Biochemist: The target is a YbgC/FadM family acyl-CoA thioesterase from Pseudomonadota.

Target sequence: MHKNFFHNVKVYYEDTDAGGIVYYANYLKFLERARTEALVTLGFNNKKIKNDFEAQIIVKSCNIEYKISAHLEDELTIRSFVKSITKTSFFMNQFIKRGEDLIVEAKVHLVFVNKEGKPMKIPDTLFQDFKPYFCDTIKL

Starting nanobody, numbered sequentially along the chain: EVKLVESGGGLVQPGGSLRLSCAASGSLSSLFLVGWYRQTPGKQRDLVADITNGRATWYGDSVKGRFTISRDNTKNTVYLQMNSLKPEDTAVYYCYGLDNRNNDYWGQGTQVTVSS

Here is the predicted structure of the unmutated complex.
């Protein structure tokens, strides 16, 4: 059985443009918060990863599709899971919904890097904690 | 802490409909997500549908368009309306819940059999 990570976001005035919809770049911030909260769910955080492994997780690439606009005071749910994993990388799918409406779909390539910014092996403990969240069966 | 109880399973002909219910012993608002998984013998449990605090829904590919998940807050119950049933939908259906602390809750399961 595969688990997903969930994070809720309420759209505030600061997230919107003059037209009253979420400025497209701010969806990237919502996605990043969801990924950070996924680490917290597993008992980690970015500081702990740096301190325990002398490492950090960086975004190598992000493919994002904007399906429907979100508006001021919308309540959004971000659903995240690990699509695949390599020695140094993992690929996450992230979806932002408002009720049944798909707002954003994203595919994010994340790389575990050392203090010199070079790819390094994902620590076994972190890999095992993510393992229940490998999922490729969920569709919109 | 939370107990989930399924009902509404049974035998139905192909093309028929069935409505599953999942009653929560506590408030549904204590569960961030509730949903349904199904399992055939020898296979892992597959997502059928889920719903967060009544707002965001997801469906498995094989059921999208045929099944509808819904929530009745006054009855503290989550429903799965299953239409256009196929023999491939035969499985044990489990109610699933997830709270804000990432704790899982499972019902005991209810059998759905789609057969002529």

Structural biologist: All structures and binding changes discussed here are computed predictions, not experimental observations.

Biochemist: What does Leu33Ile do in the nanobody's CDR1?

Structural biologist: It ranks about the same, so the starting design remains the current lead. Both side chains rest against Phe6 on a target strand, which apparently accepts either aliphatic shape.

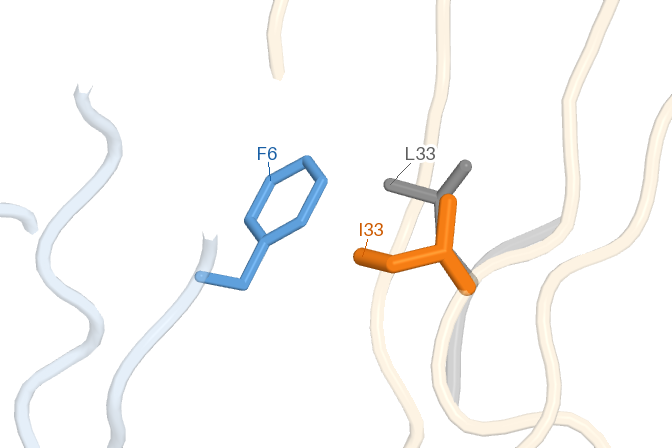
Leu33Ile beside target Phe6, with the old side chain gray, the new one orange and target residues blue. These views use one predicted model apiece and draw its polar contacts as dashes; only those that persist from model to model count as bonds in the text.

Biochemist: And Trp58Tyr, in CDR2?

Structural biologist: That ranks far worse. The tryptophan lies against the target's Arg79, Lys97, Ile138 and Leu140, whereas the tyrosine variant cannot be placed reliably. The broad indole may cover those long side chains better than a smaller ring can.

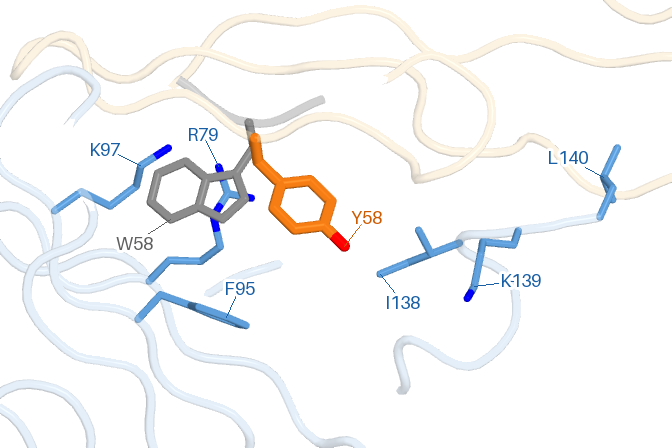
Trp58Tyr with target Arg79, Lys97, Ile138 and Leu140.

Biochemist: How does Phe32Tyr fare in CDR1?

Structural biologist: It ranks worse. Phenylalanine touches the target's Phe6 and Asn8, while tyrosine retains only Phe6. The added hydroxyl gains no hydrogen bond with the target and may be awkward to accommodate.

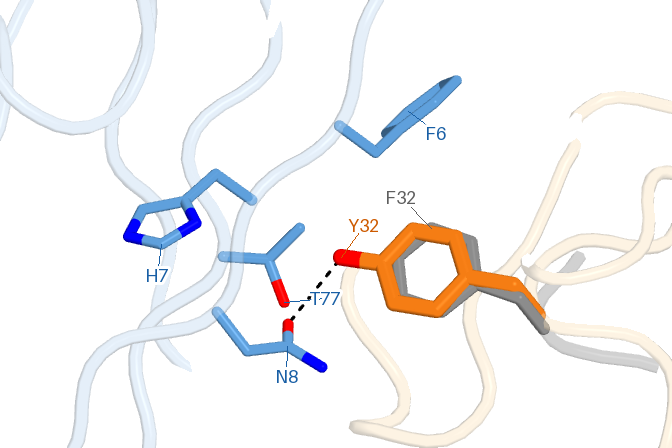
Phe32Tyr near target Phe6 and Asn8.

Biochemist: What about Phe32Ile?

Structural biologist: This one ranks better and becomes the current lead. Isoleucine also retains only Phe6, so losing Asn8 cannot alone explain tyrosine's result. Elsewhere, binder Thr52 reaches target Thr77, binder Asn53 hydrogen-bonds to target Asn8, and the backbone of binder Asn102 bonds to target Lys3. The binder's Gln44 and Asp104 lose their links to target Met1 and Lys3, respectively. A smaller side chain may let CDR2 settle closer.

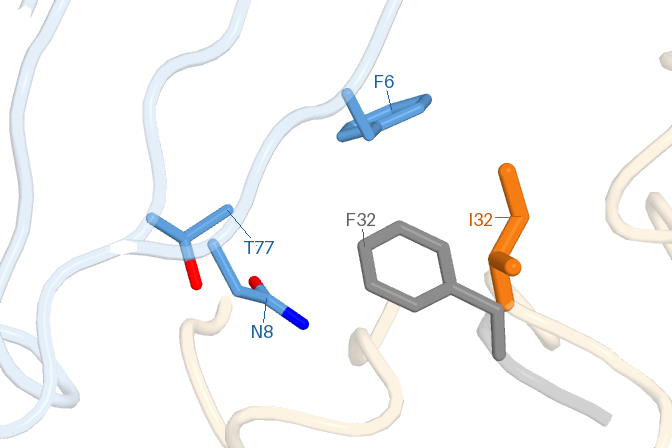
Phe32Ile with target Phe6, Asn8 and Thr77.

Biochemist: What happens with Ala56His in CDR2?

Structural biologist: The design ranks far worse. Alanine's methyl group sits against target Thr77, and with histidine no dependable binding arrangement emerges. The ring is probably too large for that space.

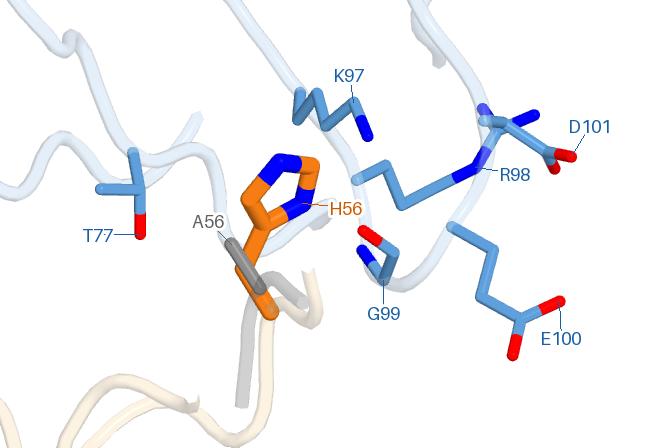
Ala56His laid onto the earlier design's pose, near target Thr77, Lys97 and Gly99.

Biochemist: The next step is Leu33Val + Leu98Gln, in CDR1 and CDR3.

Structural biologist: The pair ranks better, giving a new current lead. Both leucines touch target Phe6. Valine preserves that contact, while glutamine's amide hydrogen-bonds to the backbone of target Asn4, in a loop. Binder Asp104 also regains its salt bridge with target Lys3. The polar contacts plausibly help, but neither replacement can be credited separately.

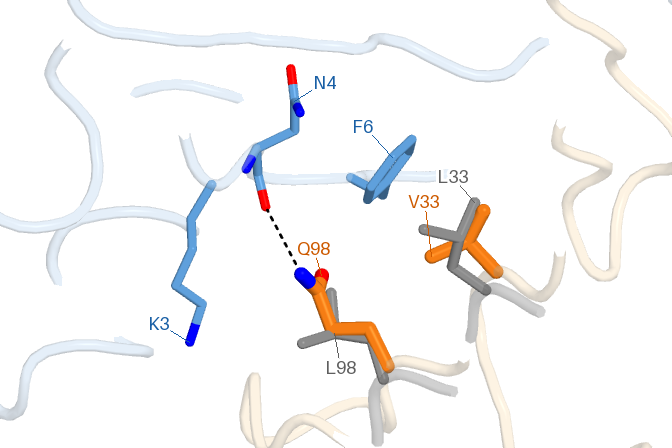
Leu33Val + Leu98Gln with target Lys3, Asn4 and Phe6.

Biochemist: How does Trp58Val compare?

Structural biologist: It ranks worse. Valine meets target Arg79 and Lys97, just as tryptophan does in the current lead, but presumably covers less of them. Since tyrosine also falls short, an aromatic ring alone seems insufficient here.

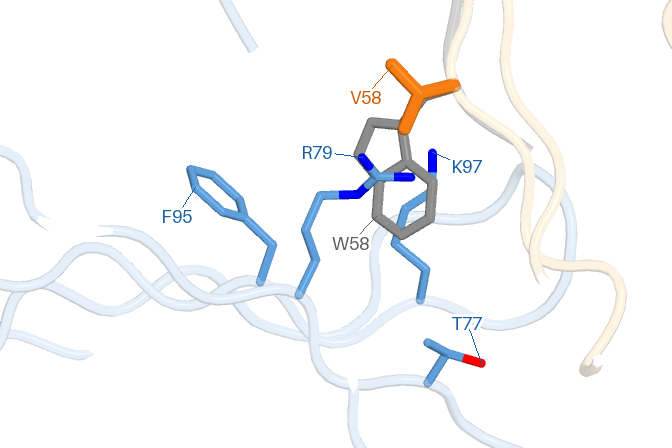
Trp58Val facing target Arg79 and Lys97.

Biochemist: And Val33Trp + Asn53Glu, in CDR1 and CDR2?

Structural biologist: Together they rank far worse. In the current lead, valine touches target Phe6 and asparagine bonds to target Asn8; the variant's position on the target is too uncertain to describe. Tryptophan could crowd Phe6, or glutamate could bury an unpaired charge, and this step cannot separate the two.

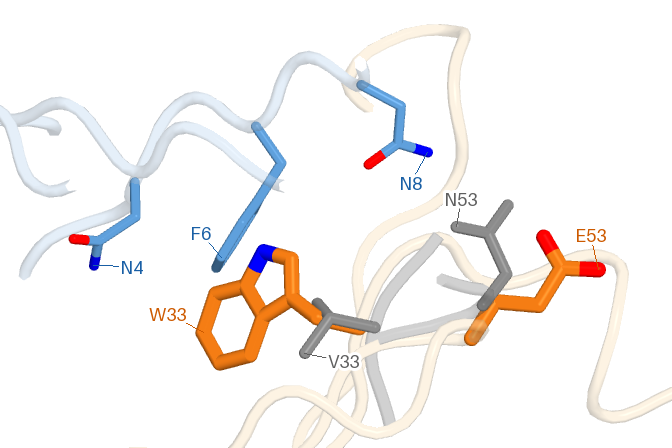
Val33Trp + Asn53Glu near target Asn4, Phe6 and Asn8.

Biochemist: What comes of Val33Phe + Arg101Lys, the latter in CDR3?

Structural biologist: This combination ranks far worse. Phenylalanine still meets target Phe6, as binder Trp58 now does, but binder Gln98 loses its bond to target Asn4. Neither arginine nor lysine at binder position 101 engages the target consistently. I suspect bulk at 33, though the lysine cannot be excluded.

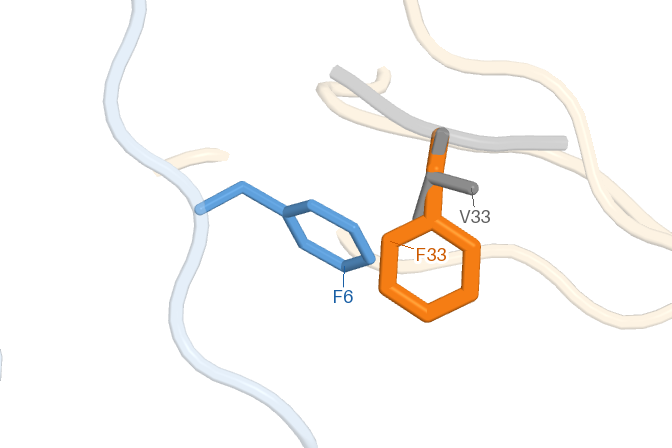
Val33Phe beside target Phe6.

Biochemist: What about Gly54Phe in CDR2?

Structural biologist: It ranks better and is carried forward as the current lead. Glycine only grazes target Thr77, whereas the ring spreads over the target's strand residues Asn8, Lys10 and Glu75. Added surface contact could help, as could a less flexible loop.

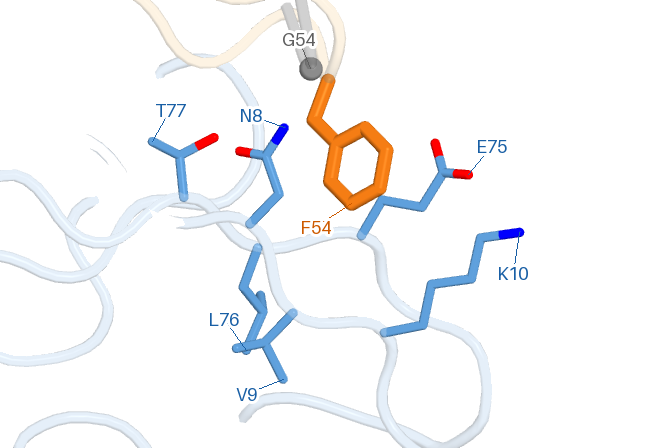
Gly54Phe with target Asn8, Lys10, Glu75 and Thr77.

Biochemist: How does Asp50Thr do, also in CDR2?

Structural biologist: The result ranks worse. Aspartate forms a salt bridge with target Arg79, while neutral threonine finds no lasting partner. Binder Phe54 gains contact with target Leu76, and binder Trp58 with target Phe6, but these apparently do not make up for the lost charge pair.

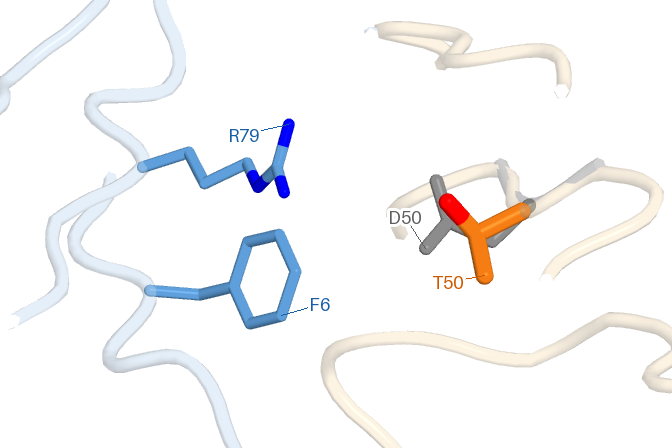
Asp50Thr near target Arg79 and Phe6.

Biochemist: And Asn53Ser without other replacements?

Structural biologist: The ranking is essentially unchanged, so asparagine stays. Serine's hydroxyl takes over the hydrogen bond to target Asn8, suggesting that either small, neutral polar group serves.

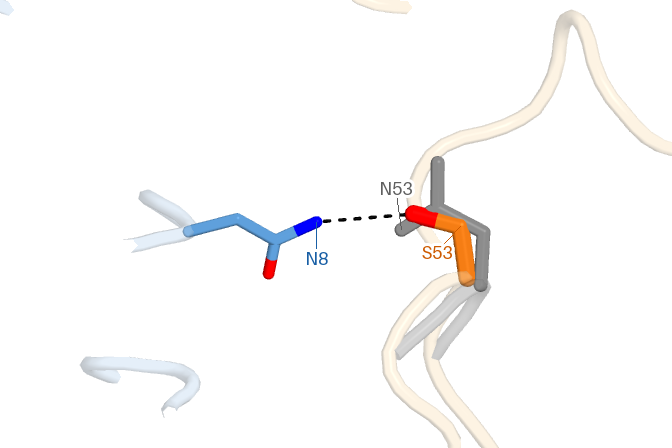
Asn53Ser beside target Asn8.

Biochemist: What does Tyr59His change in CDR2?

Structural biologist: Little; it ranks level with the current lead and is not kept. Tyrosine merely brushes Glu100 in a target loop, and histidine makes no persistent contact, so there seems little to lose.

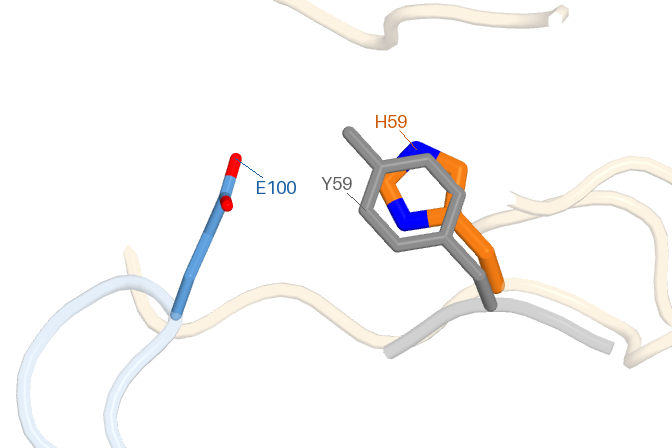
Tyr59His near target Glu100.

Biochemist: What happens with Phe54Ala?

Structural biologist: It ranks about the same, and phenylalanine stays. Alanine keeps the contact with target Asn8 but gives up Lys10 and Glu75. The ring therefore looks dispensable. The earlier gain may come from touching Asn8 or from restraining the backbone, which both residues can do better than glycine.

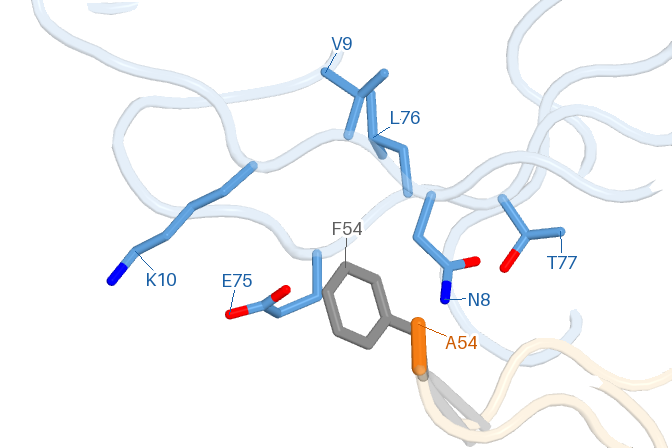
Phe54Ala with target Asn8, Lys10 and Glu75.

Biochemist: How about Ile32Tyr + Ala56Asn?

Structural biologist: That design ranks far worse. In the current lead, isoleucine contacts target Phe6 and Asn8, which tyrosine only skims. Alanine now rests against target Lys97, while asparagine touches the target's Thr77, Lys97 and Arg98 and hydrogen-bonds to Thr77 and the backbones of Glu75, Lys97 and Gly99. Binder Tyr59 gains contact with target Glu100, and binder Gln44 loses a restored bond to target Met1.

Biochemist: Why don't the new hydrogen bonds compensate?

Structural biologist: The contacts don't settle that. Burying an amide costs its bonds to water, and tyrosine at 32 already ranks worse alone in the starting design, so either replacement could contribute.

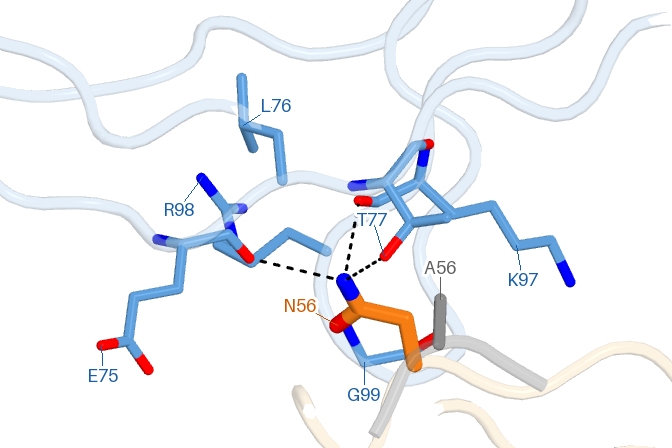
Ala56Asn among target Glu75, Thr77, Lys97, Arg98 and Gly99.

Biochemist: And Tyr59Lys?

Structural biologist: There is no real change in rank, so tyrosine remains. Lysine turns a glancing contact with target Glu100 into a salt bridge. Meanwhile, binder Asn102 loses its hydrogen bond to target Tyr133 and touches target Phe5. These changes may cancel, or a salt bridge at the rim may be worth little in water.

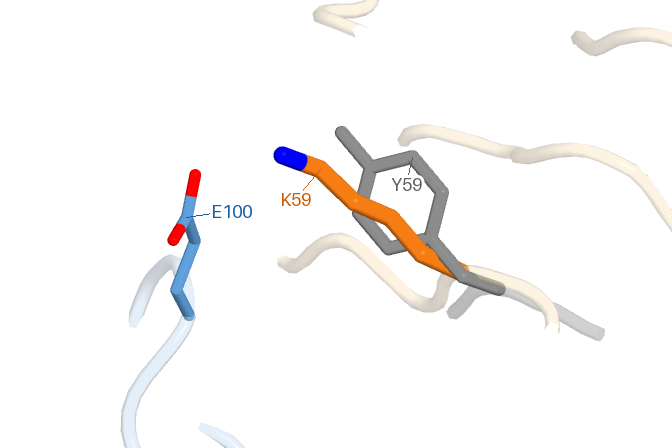
Tyr59Lys beside target Glu100.

Biochemist: Which design comes out best overall?

Structural biologist: The one carrying Phe32Ile + Leu33Val + Gly54Phe + Leu98Gln. It ranks far better than the start, and its interface is predicted with confidence.

Final sequence: EVKLVESGGGLVQPGGSLRLSCAASGSLSSLIVVGWYRQTPGKQRDLVADITNFRATWYGDSVKGRFTISRDNTKNTVYLQMNSLKPEDTAVYYCYGQDNRNNDYWGQGTQVTVSS

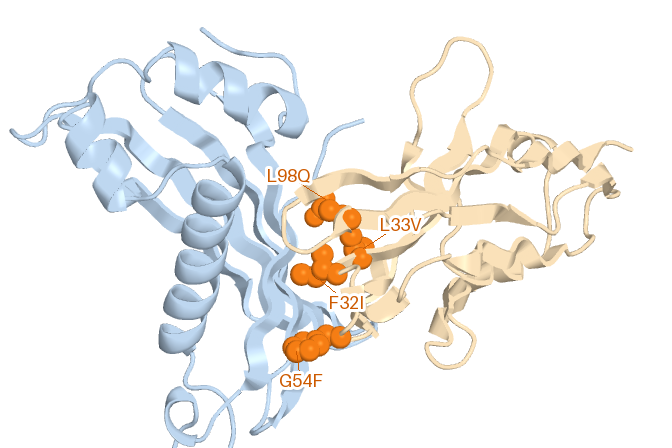
The final complex, with the target pale blue, the binder pale orange and side chains differing from the start as orange spheres.

Biochemist: So what does this target want from a binder?

Structural biologist: Around target Phe6, the predictions favor compact aliphatic side chains: isoleucine at binder position 32 and valine at 33, alongside Gln98, which reaches the backbone of target Asn4. At target Arg79 and Lys97, they favor the binder's negative Asp50 and broad Trp58. Near target Asn8, binder position 53 accepts asparagine or serine, and 54 prefers phenylalanine, or about equally alanine, to glycine.

The modelled interface also uses the backbone of binder Thr57 against target Lys97 and Gly99, binder Asp104 against target Lys3, and binder Tyr37, Gln44 and Trp106 around target Met1, though no replacement tests these. Binder position 59 tolerates tyrosine, histidine or lysine.

On the binder, the predictions argue against tyrosine at 32, histidine in place of the small Ala56, removing the charge at 50 and shrinking Trp58. Aromatics at 33, glutamate at 53 and asparagine at 56 are also suspect, although each appears only alongside another replacement.